# Design review: a nanobody against an Eisenbacteria PPM-type phosphatase

The binder, a 124-residue nanobody, covered a surface made mostly of loops on a PPM-type phosphatase domain-containing protein from an Eisenbacteria bacterium. All structures and outcomes here were computed, and experiments might show different effects on binding.

Target sequence, possibly a single domain: MQRDLLPVTPRVPGYTIHAFLESCYEVGGDLYDFRVGGDGVVLLMVGDVTGKGMGAALLMSSFLASARVLYESYTDPAEFAARLGAIINRSTDSKRFVTGFVGRLDPTTHALTYVNAGHPPPLLIRDGKLRELQSTGIPFGVLPQFPYEARTVTMEAGEVLALFSDGIPEAQRGEELFGDERVREAMIEAAASSDLPRMREKIVERVRGFEGESPRSDDITLVLVRRD

Starting nanobody: QVQLVESGGGLVQAGGSLRLSCAASERTFSDYLMGWFRQAPGKEREFVAAITGSRGFRDYADSVKGRFTISRDNNKNTISLQMNSLKPEDTAVYYCAALSPEGFGGLRRWFLHWGQGTQVTVSS

The two are predicted to dock like this:
Amino acid sequence: MQRDLLPVTPRVPGYTIHAFLESCYEVGGDLYDFRVGGDGVVLLMVGDVTGKGMGAALLMSSFLASARVLYESYTDPAEFAARLGAIINRSTDSKRFVTGFVGRLDPTTHALTYVNAGHPPPLLIRDGKLRELQSTGIPFGVLPQFPYEARTVTMEAGEVLALFSDGIPEAQRGEELFGDERVREAMIEAAASSDLPRMREKIVERVRGFEGESPRSDDITLVLVRRD
Amino acid sequence: QVQLVESGGGLVQAGGSLRLSCAASERTFSDYLMGWFRQAPGKEREFVAAITGSRGFRDYADSVKGRFTISRDNNKNTISLQMNSLKPEDTAVYYCAALSPEGFGGLRRWFLHWGQGTQVTVSS
């Protein structure tokens, strides 16, 4: 049921996109979404609700519905984030919020303008090196109003943007977590792959290999965007 | 782990003033969003005021704008809530809250930490 809400990856000239979500529960708090406007500009989003269970899933459904309504009027990430955050604040109790990343990609200029609202920093990977898209504001829903700021980077040819949920760095083997360093190493190694499905496979295999027989603790979401 | 300790609550007459304080246990306090929430009997906890460390942004619930002022003292690692022109409707348990990432392996998770609360009672 939750997978039926996720979009098909769009066709974007000059770009290849691969998305993957695997829930550890029947209903999870992770999602991703895409919108391609008439001008070819792409809005992309990843989100994760704090907490688990039906309450988290209902808030995530509200988040997605709200974002899809806002896409119609607000393509500037800072304005979009401010509006979305206010809507989520009205929809939540004091103990829930949504971490998220909202990006606006112009495939003709290769500009990626983004707000990172407390989400694990996405990675830009090229030639064995990476850049992190650090947080630019607080998670959605914490305050009634927050003046989010956007930042802009240019994607280089061959560069891969990796958007992921905290299920990857927080994968567990006993009390040990996979951790940020293993994420960076896995992403750099996997980005040498010939295609994005193979890159995703390698990353997921590293995470599952680390977990071994331990139960998974959270959803795994991975969205890969490469400038061809 | 961040520990938050509230003080300054009490009984006050309508129209009076109180000043709440919240002390945080860690130096990283200045980098985090801090704020006040309150919960009246039989009601949900509601937002009162917030202050950031990095940009000095302050925000208030509409019901308290113009009467309450949030402030921060980085030397004492505290935030305060000056409450003026108090009304019986302001009677509640007031909680200090902080959004502080607690990371391991360099990746941070955002948490909202709560103090134990301090009672404010406004009598007519």

Numbering runs sequentially along each chain, without an antibody scheme. At the start, the nanobody's CDR1, CDR2 and framework lay against a largely hydrophobic target stretch from Ile138 to Pro147, while CDR3 extended across the target's Phe97 and Gly118 to Pro169, Glu170 and Leu177. Every edit was made in the binder, and each mutant was compared with the parent sequence, meaning the best design up to that point.

## 1. Phe104Ser, Gly105Arg and Leu107Val

In CDR3, Phe104 packed against the target's Leu177, Gly105 grazed Gly179 and Asp180, and Leu107 rested on Pro169. When these edits were introduced, predicted binding improved, and all three were kept.

Ser104 only brushed Leu177, but Arg105 packed there and hydrogen-bonded to the backbone of the target's Glu175. Val107 nestled among Pro169, Glu170, Leu177 and Gly179. A compact hydrophobic residue beside a long hydrogen-bond donor plausibly suited this partly acidic patch, though no edit could be credited alone.

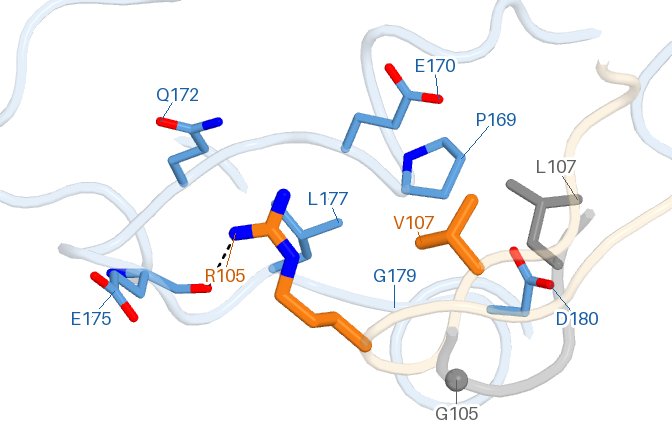
Leu107Val and Gly105Arg, with old side chains in gray, new ones in orange and target residues, including Pro169, Glu175 and Leu177, in blue. Each close-up shows one of several predicted models, with close polar atoms joined by dashes; the description keeps to bonds found in a majority of the models.

## 2. Arg55Glu and Ser104Arg

Arg55 in CDR2 lay against the target's Phe146 and formed a salt bridge with Glu149, while Ser104 skimmed Leu177. With these edits, predicted affinity rose, and both entered the parent sequence.

Glu55 made no lasting contact, Arg104 still only skimmed Leu177, and the binder's Asp59 lost its hydrogen bond to Gln145. The contacts did not explain the gain, but the salt bridge appeared dispensable.

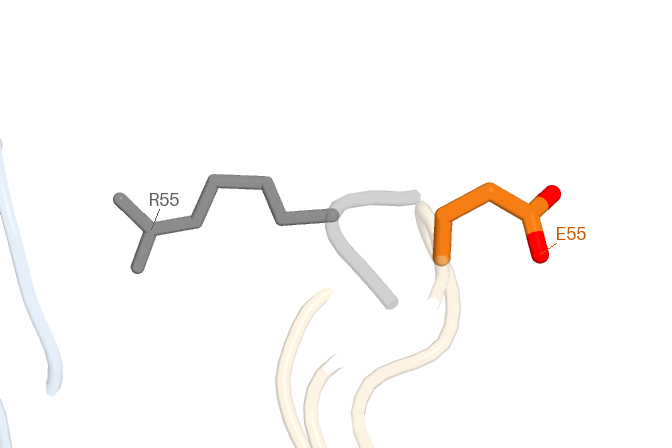
Arg55Glu, with the old binder laid onto the new pose and no target residue near enough to draw.

## 3. Ala50Gln and Arg104Gln

Ala50 in CDR2 sat against the target's Leu143, and Arg104 was at the edge of Leu177. When the pair was modeled, the complex was strongly destabilized.

Gln50 still touched Leu143 and added a hydrogen bond to the Gln145 backbone, while Gln104 remained peripheral. However, the binder's Phe57 came off Phe146, and its Trp110 came off Phe97. A longer, polar residue at 50 may have disturbed the surrounding hydrophobic packing.

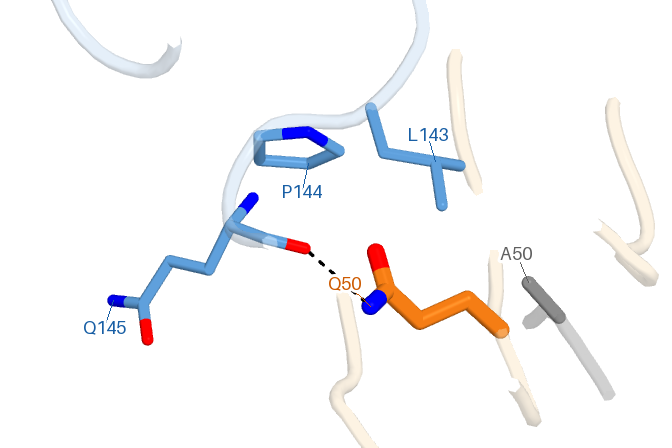
Ala50Gln beside the target's Leu143, Pro144 and Gln145.

## 4. Val107Phe and Arg109Lys

Val107 contacted the target's Pro169, Glu170, Leu177 and Gly179, and Arg109 formed salt bridges with Asp166 and Glu170. This mutant was predicted to perform worse than the parent sequence.

Lys109 preserved the salt bridges. Phe107 reached Asp166 but left Leu177 and Gly179, and the backbone hydrogen bond between the binder's Arg108 and the target's Asp180 disappeared. The bulky ring seemed the likelier cause.

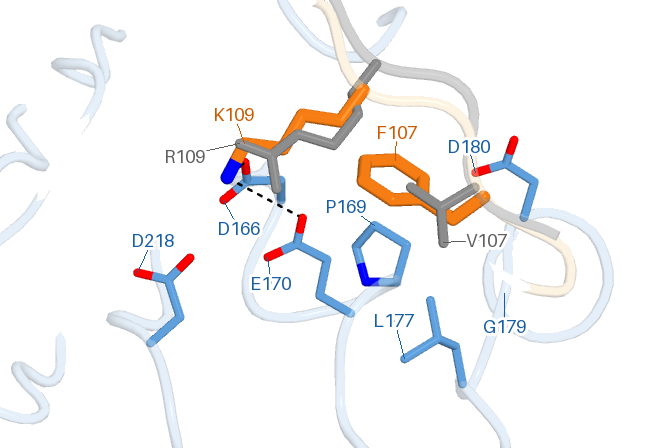
Val107Phe and Arg109Lys among target residues including Asp166, Pro169, Glu170 and Asp180.

## 5. Ala50Lys, Arg104Lys and Gly106Phe

Ala50 touched the target's Leu143, Arg104 grazed Leu177, and Gly106 shared a backbone-to-backbone hydrogen bond with Asp180. With these substitutions, affinity was expected to decrease sharply.

No reliable binding arrangement emerged, so there were no new contacts to read. A charge against Leu143, or a ring where the backbone approached the target closely, could each have been responsible.

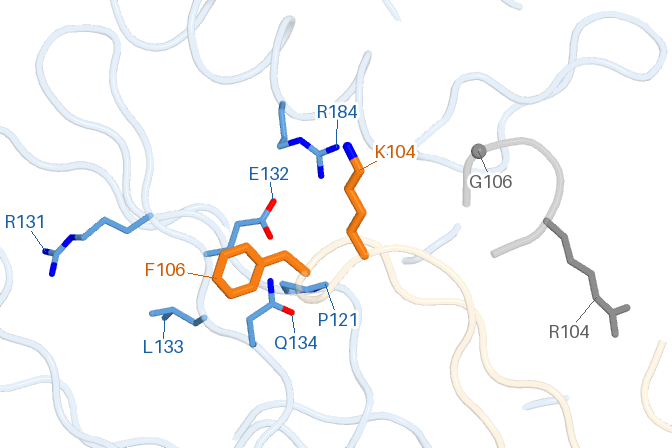
Gly106Phe and Arg104Lys, laid onto the earlier design's pose near target residues including Pro121, Leu133 and Arg184.

## 6. Asp59Asn, Gly106Arg and Arg108Tyr

Asp59 in CDR2 made slight contact with the target's Gln145, while Gly106 and Arg108 both had backbone hydrogen bonds with Asp180. The prediction was that the target would be held much more weakly.

The nanobody bound in a different pose. Asn59 met Phe146 and the Pro147 backbone, Arg106 paired with Asp166, and Tyr108 found no stable partner. The new interactions apparently did not compensate for leaving Asp180.

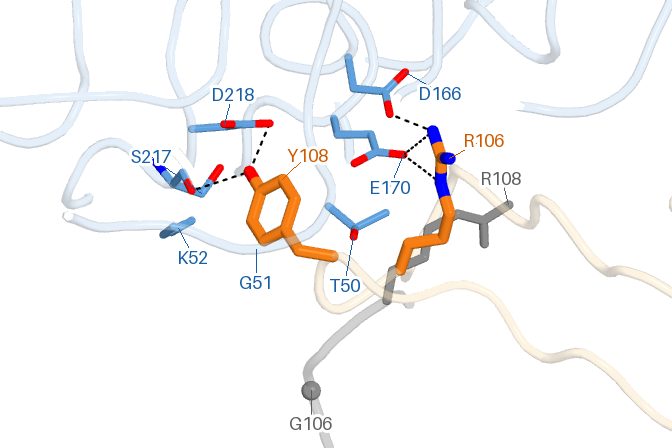
Arg108Tyr and Gly106Arg, with the old binder laid onto the new pose near target residues including Asp166, Glu170 and Asp218.

## 7. Val107Phe

Here the only edit was at Val107, which sat among the target's Pro169, Glu170, Leu177 and Gly179. When it was introduced into the parent sequence, predicted binding declined steeply.

Phe107 retained only Glu170, and the binder's Arg105 lost its hydrogen bond and salt bridge to Glu175 as well as its packing on Leu177. The ring was probably too large for the site and displaced its neighbor. Mutant 4 had suffered less, so its Lys109 may have softened the damage.

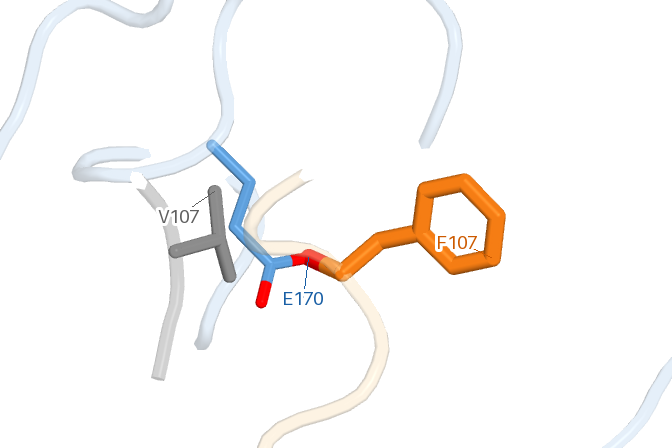
Val107Phe near the target's Glu170, with the old binder laid onto the new pose.

## 8. Phe57Arg

Phe57 in CDR2 lay across the target's Phe146 and Pro147. With this edit, computed affinity stayed about where it was, and the parent sequence was retained.

Arg57 kept Pro147, and the binder's Thr52 picked up Phe146. Arginine's long aliphatic stem can pack against a proline, which may explain why an aromatic ring was not required.

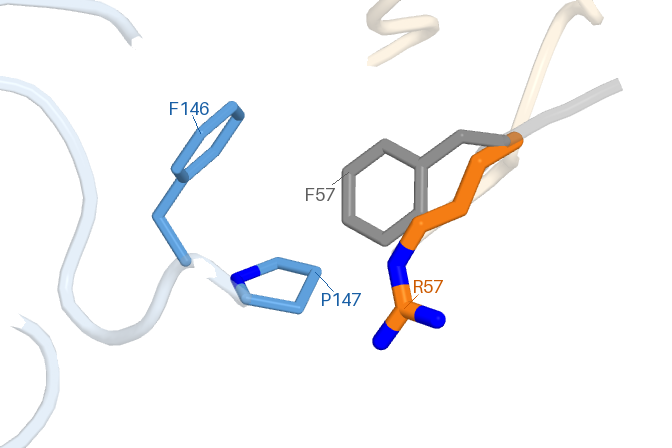
Phe57Arg beside the target's Phe146 and Pro147.

## 9. Arg104Ile and Gly106Asn

Arg104 brushed the target's Leu177, and Gly106 was bonded backbone to backbone with Asp180. When these edits were modeled, the complex was destabilized.

Ile104 packed no more closely than arginine had. Asn106 preserved the backbone bond, but the binder's Arg105 lost its salt bridge to Glu175. A subtle change in loop shape, or less positive charge near this acidic patch, might account for the decline.

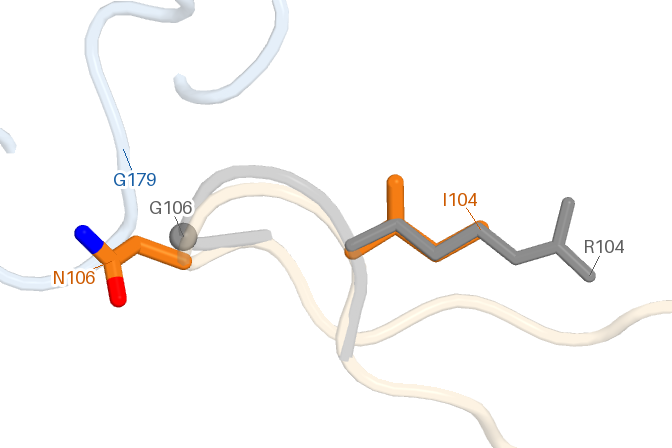
Gly106Asn and Arg104Ile near the target's Gly179.

## 10. Leu33Tyr and Arg109Tyr

Leu33 in CDR1 packed against the target's Leu143, and Arg109 paired with Asp166 and Glu170. Against the target, this mutant was predicted to fare far worse than the parent sequence.

Tyr33 touched Ile138 instead of Leu143. Tyr109 hydrogen-bonded to Glu170 but, being neutral, could form no salt bridge, and the binder's Val107 slipped off Glu170. Either the altered packing or the missing charge could have been costly.

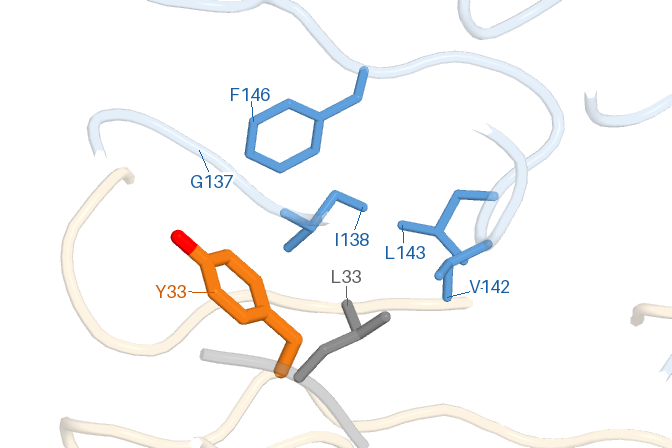
Leu33Tyr among target residues including Ile138, Val142 and Leu143.

## 11. Val107Phe and Arg108Pro

Val107 occupied its site by the target's Pro169 and Leu177, and Arg108 had a backbone hydrogen bond with Asp180. Affinity was expected to drop substantially with this pair.

Phe107 moved to a broader patch that included the target's Pro121, Phe164 and Val183, while Pro108 had no persistent contact. The binder's Arg105 again lost Glu175 and Leu177. Proline lacks a backbone NH and restricts loop shape, but Val107Phe alone had already produced a large decline.

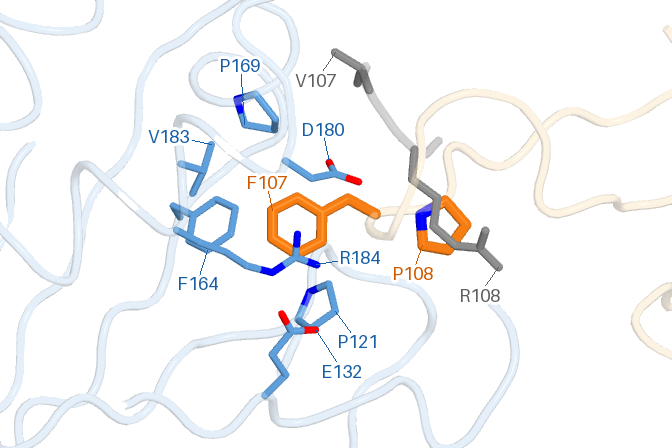
Val107Phe and Arg108Pro, with the old binder laid onto the new pose near target residues including Phe164, Pro169 and Asp180.

## 12. Arg105Gly, Gly106Asn and Arg108Lys

Arg105 engaged the target's Glu175 and Leu177, while the backbones of Gly106 and Arg108 bonded to Asp180. Were these edits adopted, the modeled hold on the target would be much weaker.

Gly105 made no lasting contact, and Lys108 only grazed Asp180. Asn106 kept its backbone bond and touched Gly179, and the binder's Arg104 settled against Leu177. These additions probably could not replace the interactions lost at 105 and 108.

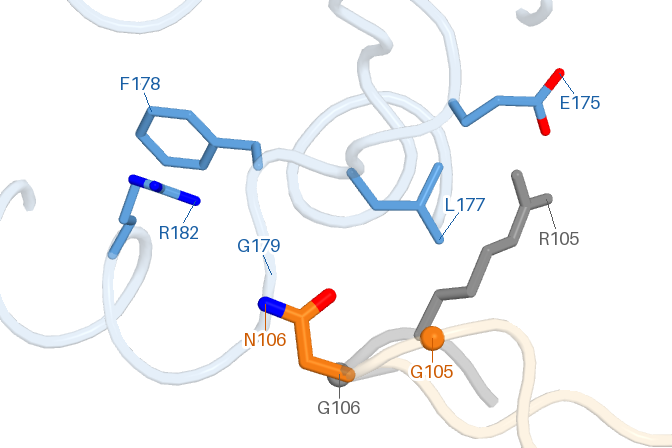
Gly106Asn and Arg105Gly near target residues including Glu175, Leu177 and Gly179.

## 13. Phe57Trp, Leu99Arg and Arg105Phe

Phe57 covered the target's Phe146 and Pro147, Leu99 in CDR3 touched Ile138 and Val142, and Arg105 held Glu175 and Leu177. When all three were replaced, predicted binding declined severely.

The mutant had no dependable pose. Placing a charge against hydrophobic residues at 99 and removing one beside a glutamate at 105 were both plausible causes, and the larger ring at 57 could not be assessed separately.

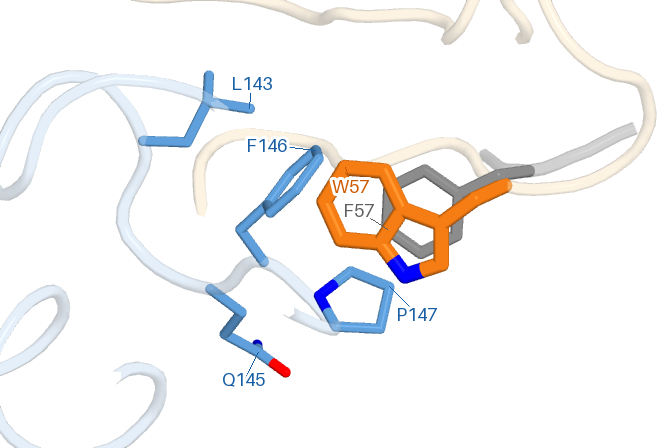
Phe57Trp near the target's Leu143, Gln145, Phe146 and Pro147.

## 14. Asp31Ile

Asp31 in CDR1 had no consistent contact with the target. With this edit, predicted affinity rose, and the mutant became the parent sequence.

Ile31 made no lasting contact either, but the neighboring Tyr32 now packed against the target's Ile138. Meanwhile, the binder's Trp110 lost Phe97 and its hydrogen bond to the Gly118 backbone. The benefit seemed indirect, perhaps arising from a shift in CDR1 or the removal of a negative charge.

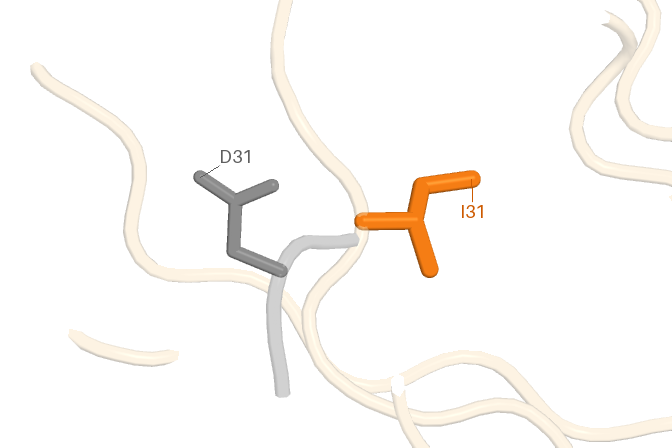
Asp31Ile, with the old binder laid onto the new pose and no target residue within drawing range.

## 15. Tyr32Arg, Arg104Ile and Leu112Phe

Tyr32 rested on the target's Ile138, Arg104 skirted Leu177, and Leu112 in CDR3 packed against Phe97. In the model, these edits greatly destabilized the complex.

Arg32 lost Ile138, and Ile104 stayed marginal. Phe112 kept Phe97 and added Val142, and the binder's Trp110 regained Phe97 and its Gly118 hydrogen bond. Losing the aromatic contact at 32 may have outweighed these gains, although the edits were not separated.

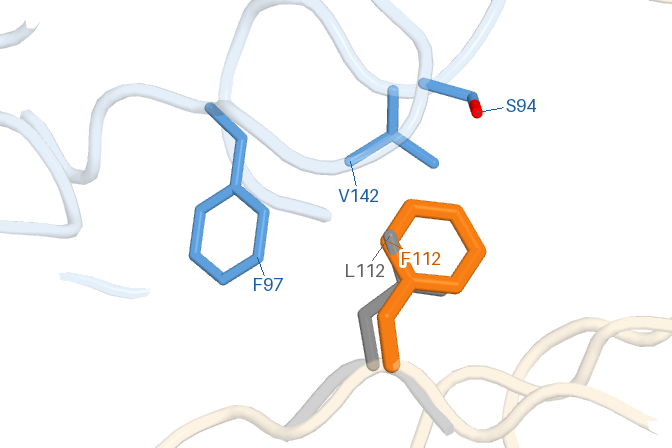
Leu112Phe beside the target's Ser94, Phe97 and Val142.

## 16. Gly106Leu and Arg109Gly

Gly106 bonded to the backbone of the target's Asp180, and Arg109 formed a salt bridge with Glu170. The computed performance of this mutant was far below that of the parent sequence.

Neither new residue held a steady contact. The binder's Arg105 lost its Glu175 hydrogen bond, and Val107 left Pro169 and Leu177, which suggested that this part of CDR3 had loosened as a unit. Trp110 again recovered its Phe97 contact and Gly118 bond, without rescuing the mutant.

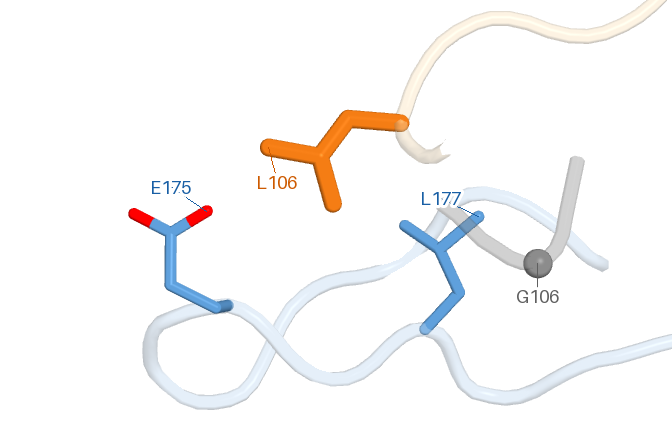
Gly106Leu near the target's Glu175 and Leu177, with the old binder laid onto the new pose.

## 17. Ala50Met and Gly106Arg

Ala50 packed against the target's Leu143, and Gly106 made its backbone bond with Asp180. Affinity was predicted to decrease greatly with these edits.

No trustworthy pose was found. Both edits put long side chains where very small residues had met the target, so crowding at either site was a reasonable explanation.

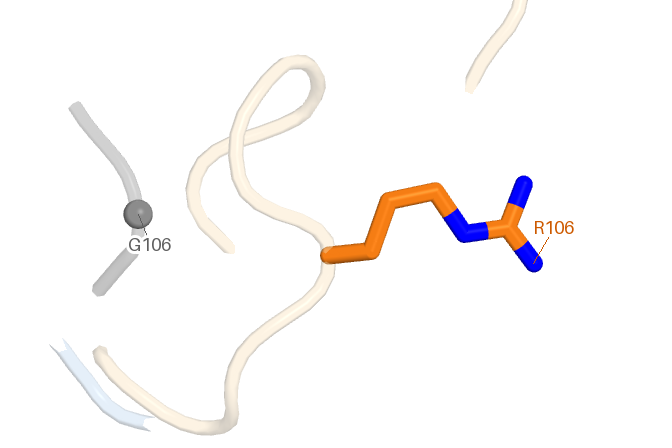
Gly106Arg, laid onto the earlier design's pose with no target residue near enough to draw.

## What the target wanted from a binder

The best design was mutant 14, which carried Asp31Ile, Arg55Glu, Phe104Arg, Gly105Arg and Leu107Val. It was predicted to bind far better than the starting nanobody, with a confidently modeled interface.

Final nanobody: QVQLVESGGGLVQAGGSLRLSCAASERTFSIYLMGWFRQAPGKEREFVAAITGSEGFRDYADSVKGRFTISRDNNKNTISLQMNSLKPEDTAVYYCAALSPEGRRGVRRWFLHWGQGTQVTVSS

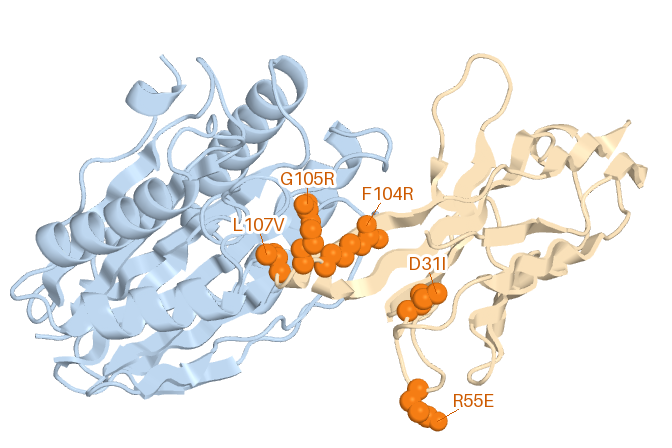
The whole final complex, with the target in pale blue, the binder in pale orange and side chains that differ from the start as orange spheres.

On the hydrophobic stretch, the predictions favored nonpolar and aromatic packing. The binder's Tyr32 and Leu99 met the target's Ile138, while Leu33, Phe47, Ala50 and Phe57 surrounded Leu143. Nearby, the binder's Trp110 covered Gly118 and Pro139, and Leu112 covered Phe97. Position 57 also tolerated arginine, and the binder's Ile31, Glu55 and Arg104 arrived in improved mutants despite little or no direct contact.

On the acidic patch, the predictions favored a closely fitted CDR3 with positive side chains. This meant Arg105 against the target's Glu175 and Leu177, a compact Val107 between Pro169 and Leu177, and a cation at 109 for Glu170. The backbones of the binder's Gly106 and Arg108 tied the loop to Asp180.

The clearest thing to avoid was phenylalanine at binder position 107. Every mutant that enlarged Ala50 or Gly106, or removed the charge at 105 or 109, also fared worse, though always alongside other edits. The predictions favored keeping these small residues and charges, since new contacts elsewhere repeatedly failed to make up for a disturbed fit.